# Designing a nanobody against a DNA ligase BRCT domain

The target is the BRCT domain of DNA ligase from Streptococcus pneumoniae. The site centers on an exposed loop, flanked by helices and bordered by strand residues and the domain's N-terminal stretch.

Target sequence: VADAALSGLTVVLTGKLERLKRSEAKSKLESLGAKVTGSISKKTDLVVVGADAGSKLQKAQELGIQVRDEAWLESL

Starting nanobody: QVQLQESGGGLVQAGGSLRLSCAAAGRTESISNMGWFRQAPGKEREFVGTMFWSSGIAYYADSVKGRFIISRDNAKNTVYLQMNSLKPEDTAVYYCAAQDISSLRPRPYDYWGQGTQVTVSS

This is the structural model for those sequences.
């Protein structure tokens, strides 16, 4: 049996979302099993980026953290 | 699997422009985002920018924001890096890289090109 889509993952939302409210995005991630935190660290597995995410996206990329956008989140 | 191939590198004077291309082949539907890193001699590889496949929205490192533009040719699974107002410090090997949509845990980018040299003379 496959794991829940995001079970066991620590996820950060950063930047401004265009379509979802931040609370809706957080709730959706949590319903898929994720732990949503406020800042990027070495424990972060995935970052969902919105507009104006620049330096945080750069940091995530340099740390090897997987990045996804709002369109990906909505497709789940 | 996805294979990435860069092209378009070369020598250019400071203030000039250059366009790099990265063609993707294979299971390209699995790409989450595709973009660029660069590595100058003796330095660690650094992020330049990436474009998300589904939205077409691009993000850039602060050092290149406003000067570099990422675009995409949907018909050819090709991402471009338009580099304008080039500076000697932009000199590096530029690598195309992509993350796979199915990768949900931290790891190095899933796919890498072989790199293309860009040299900016003063």
């Amino acid at each position: 049996v496959a794991d829940a889509a995001l079970s066991g993952l620590t996820v950060v939302l950063t930047g401004k979302l265009e379509r979802l409210k931040r609370s809706e995005a957080k709730s959706k991630l949590e319903s898929l099993g994720a732990k949503v935190t406020g800042s990027i660290s070495k424990k972060t597995d995935l970052v969902v980026v919105g507009a104006d995410a620049g330096s945080k996206l750069q940091k995530a990329q340099e740390l090897g953290i997987q990045v996804r956008d709002e369109a990906w989140l909505e497709s789940l | 699997q996805v294979q990435l191939q860069e092209s378009g590198g070369g020598l250019v004077q400071a203030g000039g422009s250059l366009r790099l291309s990265c063609a993707a082949a294979g299971r390209t539907e699995s790409i989450s985002n595709m973009g660029w890193f660069r590595q100058a001699p003796g330095k660690e590889r650094e992020f330049v920018g990436t474009m998300f496949w589904s939205s077409g929205i691009a993000y850039y490192a602060d050092s290149v924001k406003g000067r570099f533009i990422i675009s995409r040719d949907n018909a050819k699974n090709t991402v471009y890096l338009q580099m304008n107002s080039l500076k000697p410090e932009d000199t590096a090997v530029y690598y195309c890289a992509a993350q796979d949509i199915s990768s949900l845990r931290p790891r190095p980018y899933d796919y890498w090109g072989q790199g293309t040299q860009v040299t900016v003379s003063s």

Every structure and binding outcome here was computed, not measured. Numbering runs sequentially along each chain, without an antibody scheme. Swapped residues always belong to the nanobody, and the partners they touch to the target.

## Tyr59→Pro, Ile101→Leu, Leu104→His

Tyr59 in CDR2 lay against target Val49, Gly50 and Leu57. In CDR3, Ile101 touched Trp72 and hydrogen-bonded through its backbone to Arg68, while Leu104 met Leu9. Carrying these swaps, the nanobody was predicted to bind more weakly than the starting design, which stayed. It could not be placed reliably; losing the tyrosine ring is one possible cause.

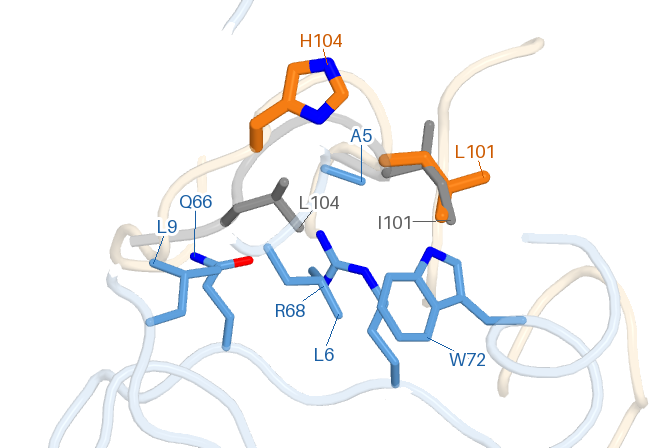
Leu104→His and Ile101→Leu are laid onto the earlier pose, with old side chains gray, new ones orange, and target residues including Leu9, Arg68 and Trp72 blue. In every panel, a dashed line is a polar contact in that particular model; the discussion ignores those that don't recur across predictions.

## Ile101→Leu

Ile101, beside Arg68 and Trp72, was next swapped alone. Predicted affinity was about the same, and the starting design remained. Leucine kept the backbone bond but lost Trp72, suggesting that this packing contributed little.

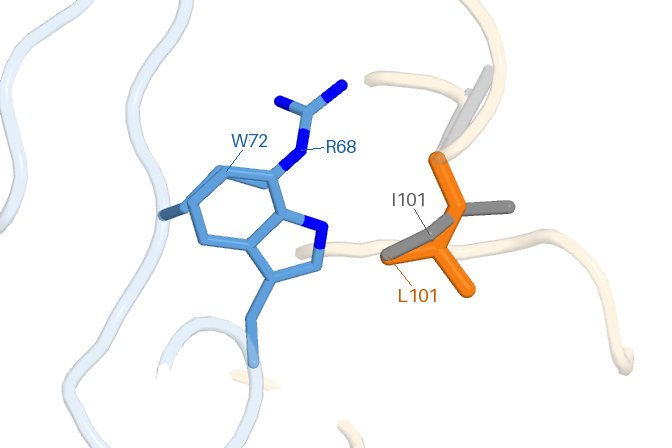
Ile101→Leu is shown beside target Arg68 and Trp72.

## Pro106→Gly

Pro106 in CDR3 rested on Asp45. The glycine variant was expected to bind more strongly and became the best design so far. Glycine only grazed Gly64 and Gln66, so new contacts hardly explain the gain; a freer backbone may have let the loop settle.

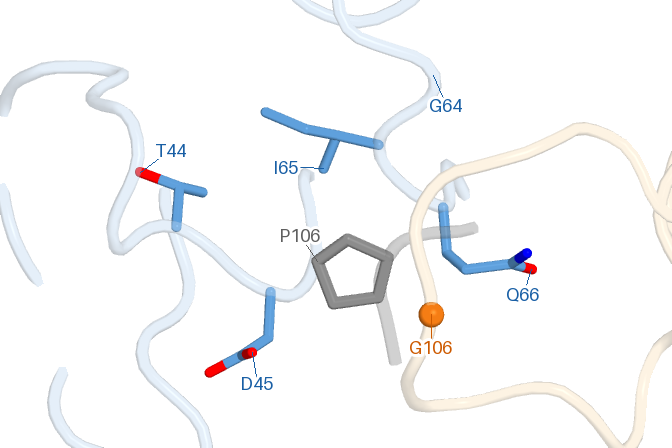
Pro106→Gly is shown with target Asp45, Gly64 and Gln66.

## Glu29→Ser, Trp53→Phe, Ile101→Arg

Glu29 in CDR1 and Trp53 in CDR2 had no lasting partners, whereas Ile101 met Arg68 and Trp72. Computed affinity was essentially unchanged, and the swaps were dropped. Ser29 and Phe53 stayed unengaged. Arg101 lost Trp72 but kept the bond to Arg68, which, coming from the backbone, needs no particular side chain.

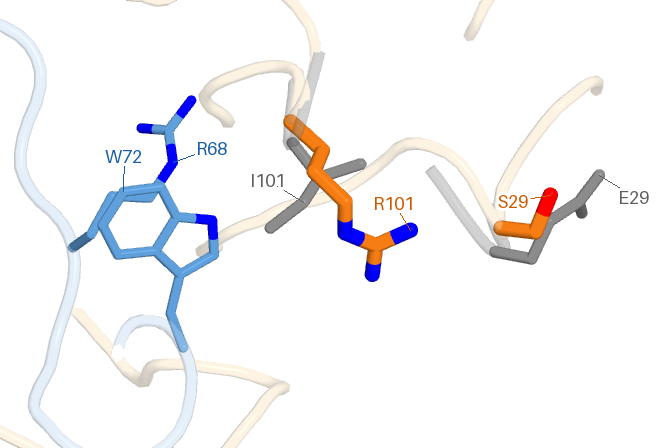
Ile101→Arg and Glu29→Ser are shown with target Arg68 and Trp72.

## Gln99→Tyr, Arg105→His, Asp110→Gln

In CDR3, Gln99 hydrogen-bonded to the backbone of Ile65 and Val67 and leaned on Gln66. Arg105 touched Leu9, and Asp110 brushed Gln66. Modelled affinity stood far below that of the best design so far, and no dependable pose emerged. Tyrosine probably could not replace glutamine's amide, which can both donate to and accept from an exposed backbone, though the other swaps may share the blame.

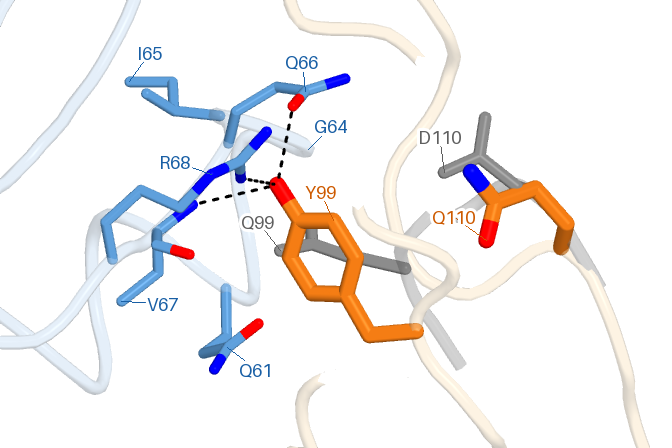
Gln99→Tyr and Asp110→Gln are shown near target Ile65, Gln66 and Val67.

## Ser103→Arg

Ser103 in CDR3 bonded through its backbone to Arg68. With arginine there, predicted engagement remained about steady, so serine stayed. The same bond persisted, and the longer side chain apparently added little.

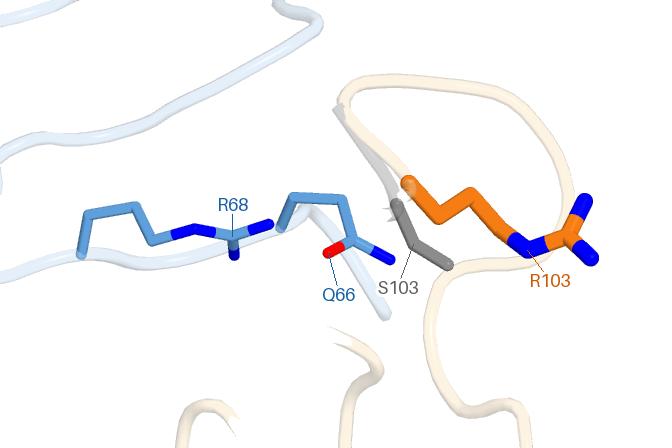
Ser103→Arg is shown beside target Gln66 and Arg68.

## Asp100→Leu, Ser102→Leu, Ser103→Arg

Asp100 and Ser103 both offered backbone bonds to Arg68, which Ser102 only skimmed. Carrying these CDR3 swaps, the nanobody was predicted to be a far stronger binder, and all three were kept.

The leucines reproduced the old contacts, while the Arg103 backbone bonded to Gln66 as well as Arg68. Nanobody Thr50 and Phe52 gained packing against target Leu57, although nanobody Ser54 lost a bond to Asp69. Since Arg103 alone had made little difference, one or both leucines presumably mattered, perhaps by reshaping the loop together with it.

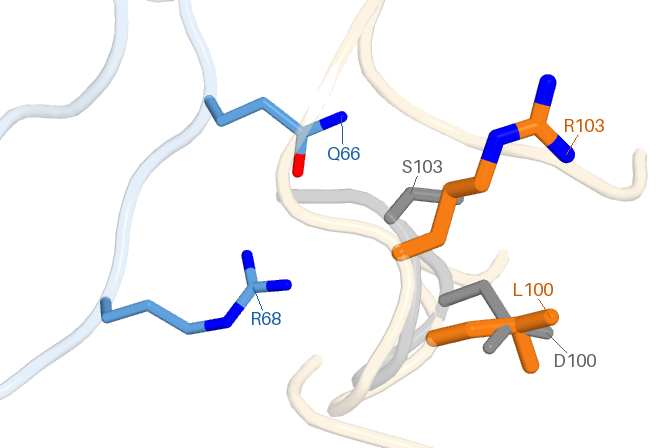
Ser103→Arg and Asp100→Leu are shown with target Gln66 and Arg68.

## Ser32→Met, Ser54→Thr, Arg105→Ser

Ser32 in CDR1 sat against Arg68, Ser54 in CDR2 grazed Ala71, and Arg105 touched Leu9 while bonding to the Ser7 backbone. After the swaps, computed affinity was much lower, with no trustworthy placement. Methionine may have crowded Arg68, or serine at 105 may have been too short to reach Ser7.

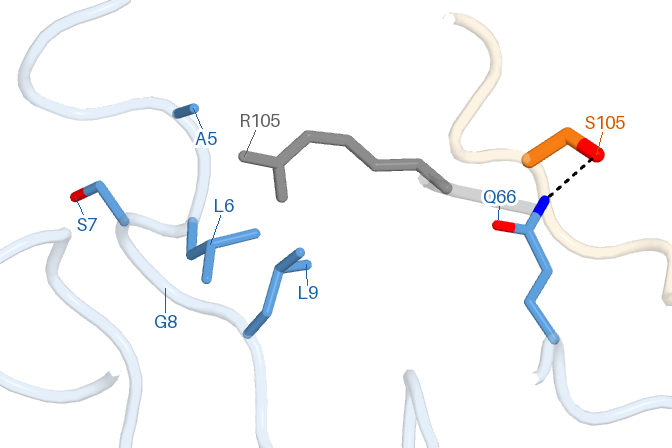
Arg105→Ser is shown near target Ser7 and Leu9.

## Ser54→Met, Ile101→Leu, Tyr109→Pro

Ser54 scarcely reached Ala71, Ile101 made its backbone bond to Arg68, and Tyr109 in CDR3 packed against and hydrogen-bonded to Gln61. This variant was expected to bind more strongly than the best design so far, and replaced it.

Met54 spread across helical Ala71, Trp72 and Ser75, a plausible home for a flexible, nonpolar chain. Leu101 now rested against Arg68 without the bond. Pro109 gave up Gln61, but nanobody framework Phe37 gained contact with Gln61 and Glu62, and the Phe47 backbone bonded to Glu62. Either patch could explain the gain, so no single swap earns the credit.

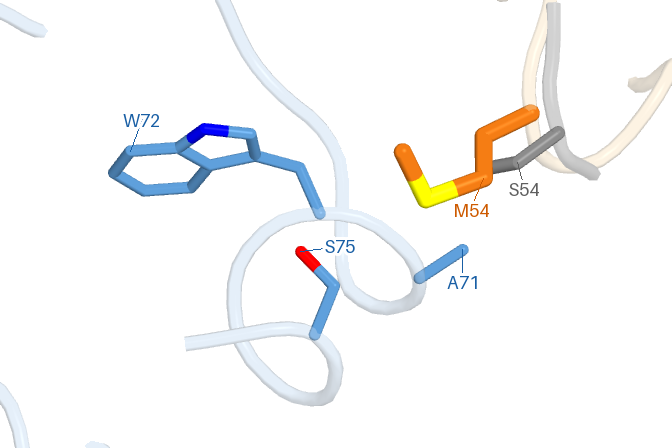
Ser54→Met is shown with target Ala71, Trp72 and Ser75.

## Asn33→Arg

Asn33 in CDR1 lightly touched Gln61 and Val67. Predicted affinity was sharply reduced by this single swap, and the pose became uncertain. A long, charged side chain probably did not fit so close to the target loop.

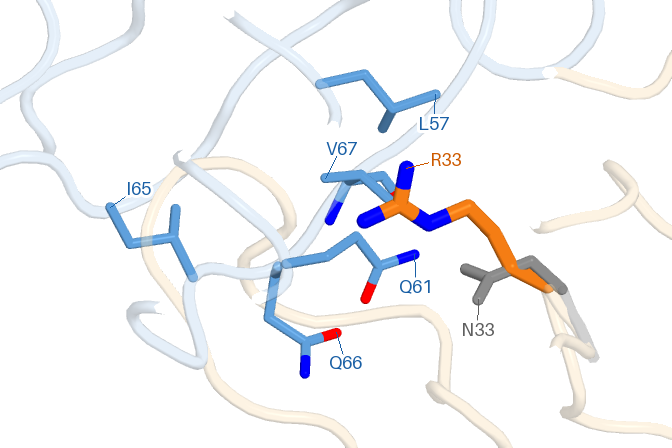
Asn33→Arg is laid onto the earlier pose near target Leu57, Gln61 and Val67.

## Met54→Phe, Gln99→Phe, Pro109→Asn

Met54 covered the Trp72 patch, Gln99 held the Ile65 and Val67 backbone, and Pro109 brushed Gln66. Modelled affinity stood far below that of the best design so far, without a reliable complex. A phenylalanine ring cannot make glutamine's hydrogen bonds, a likely cost, though the three effects cannot be separated.

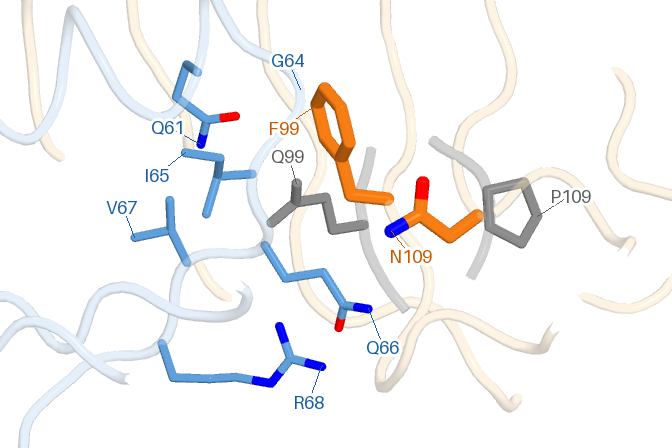
Gln99→Phe and Pro109→Asn are shown near target Ile65, Gln66 and Val67.

## Thr50→Asp, Phe52→Asp, Leu101→Gln

In CDR2, Thr50 skimmed Leu57 and Gln61, and Phe52 nestled among Val49, Val67, Arg68 and Asp69. Leu101 lay on Arg68. Predicted engagement faded severely. The nanobody adopted a different pose, with Asp50 unengaged, Asp52 salt-bridged to Arg68, and Gln101 bonded to the backbone of Ala60, Ile65 and Val67. These polar contacts apparently could not make up for losing an aromatic ring on a partly hydrophobic surface.

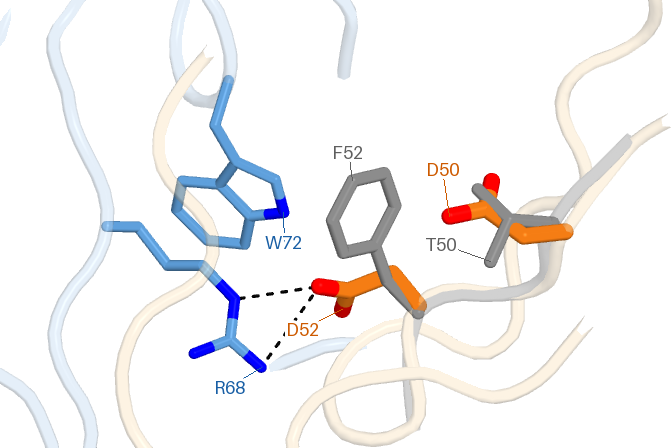
Phe52→Asp and Thr50→Asp are shown with target Arg68 and Trp72, the old binder laid onto the new pose.

## Ser55→Tyr, Leu102→Met, Arg105→Leu

Ser55 in CDR2 hydrogen-bonded to Asp69, Leu102 grazed Arg68, and Arg105 bonded to the Ser7 backbone. Carrying these swaps, the nanobody was predicted to bind far more weakly and found no convincing pose. Leucine lacks arginine's side-chain donors, and tyrosine may have been too large for serine's place.

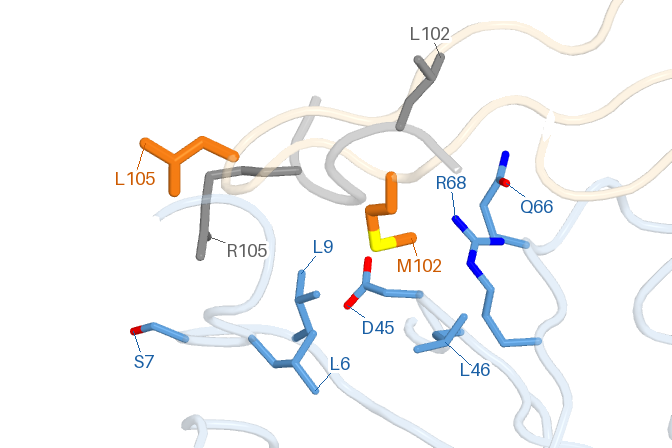
Arg105→Leu and Leu102→Met are shown with target Ser7, Leu9 and Arg68.

## Phe52→Met, Gln99→Val, Leu100→Phe

Phe52 spanned Val49 and Val67 through Asp69, Gln99 held the target loop's backbone, and Leu100 made a backbone bond to Arg68. After the swaps, computed affinity was much lower. Met52 kept the loop contacts but missed Val49, and neither Val99 nor Phe100 held a partner, suggesting that the center of the interface had loosened.

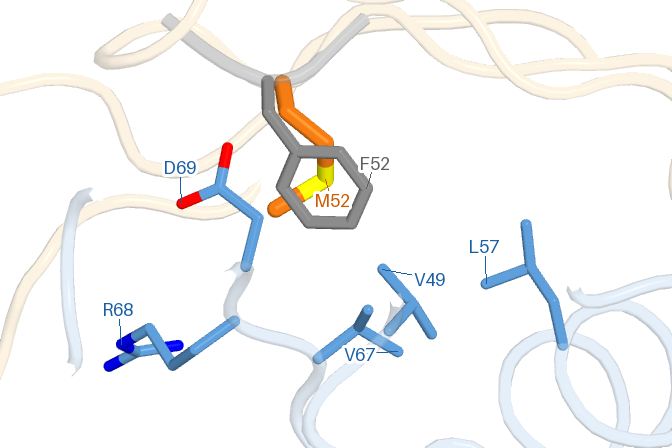
Phe52→Met is shown among target Val49, Val67, Arg68 and Asp69.

## Tyr59→Ile, Leu101→Trp, Leu102→Gln

Tyr59 lay on Gly50 and Leu57 and bonded to the Gly50 backbone; Leu101 and, faintly, Leu102 touched Arg68. This variant was expected to show far weaker binding. Ile59 retained only Leu57, Gln102 had no stable partner, and the framework lost target Glu62. Trp101 reached Trp72 and restored the backbone bond to Arg68, seemingly too little compensation.

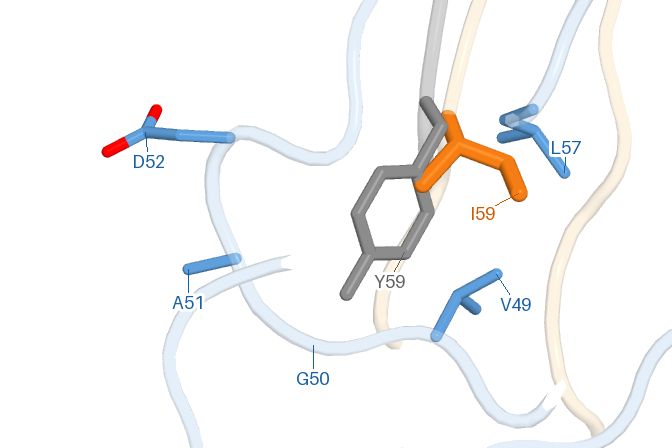
Tyr59→Ile is shown near target Val49, Gly50 and Leu57.

## Met54→Ser, Leu100→Asp, Arg103→Ile

Met54 covered Ala71, Trp72 and Ser75, Leu100 bonded to Arg68, and Arg103 by now only brushed Ala2 and Asp3. Predicted affinity was greatly reduced. Ser54 bonded to Asp69, Asp100 kept the backbone bond, and the Ile103 backbone engaged Gln66 and Arg68. However, the helix packing at position 54 vanished, nanobody Leu101 stopped packing against Arg68, and Leu104 lost Gln66. Added hydrogen bonds seemingly did not repay lost packing.

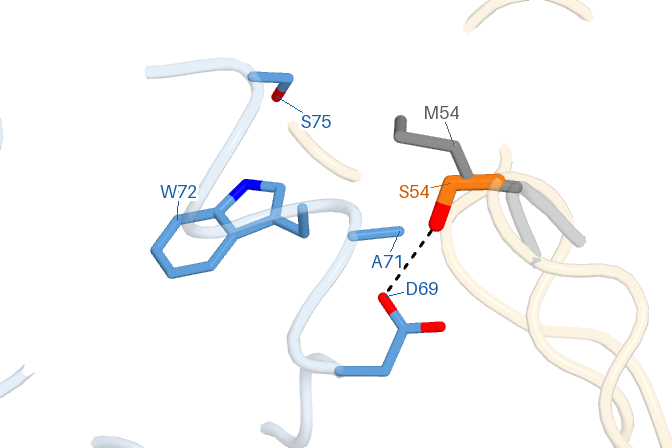
Met54→Ser is shown with target Asp69, Ala71, Trp72 and Ser75.

## The resulting design

The best design overall carried Ser54→Met, Asp100→Leu, Ile101→Leu, Ser102→Leu, Ser103→Arg, Pro106→Gly and Tyr109→Pro. It was predicted to bind far more strongly than the start, with a confidently modelled interface.

Final sequence: QVQLQESGGGLVQAGGSLRLSCAAAGRTESISNMGWFRQAPGKEREFVGTMFWMSGIAYYADSVKGRFIISRDNAKNTVYLQMNSLKPEDTAVYYCAAQLLLRLRGRPPDYWGQGTQVTVSS

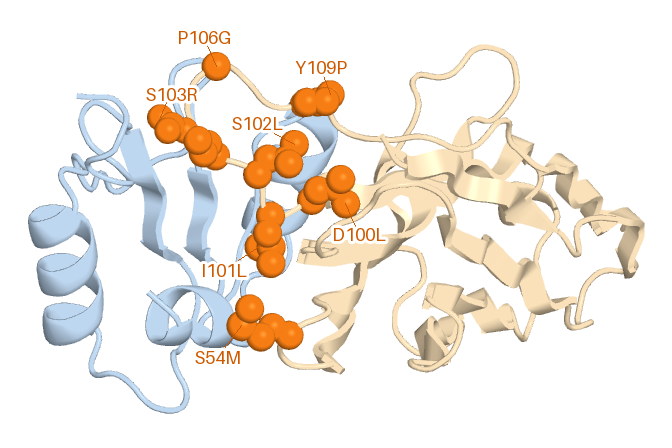
The final complex is shown with the target pale blue, the nanobody pale orange, and side chains that differ from the start as orange spheres.

## What this target wants

The predictions favor a nanobody that grips the target loop from Ile65 to Asp69. Its Gln99 supplies an amide for the exposed backbone, Phe52 a ring against Val49 and Val67, and Ser55 a small hydroxyl for Asp69. Around these, they favor Tyr59 against Gly50 and Leu57, a flexible nonpolar side chain at 54 for the Trp72 helix, and a long donor at 105 for Ser7. Framework Phe37 and Phe47 cover the Gln61 helix, and Leu104 meets Leu9 and Leu46.

In CDR3, the predictions favor glycine at 106 and leucines at 100 and 102 alongside Arg103, while 101 tolerated isoleucine, leucine or arginine. They argue against arginine at 33 and, less certainly because those swaps came in groups, against aspartates at 50 and 52 or replacing Tyr59, Gln99 or Arg105.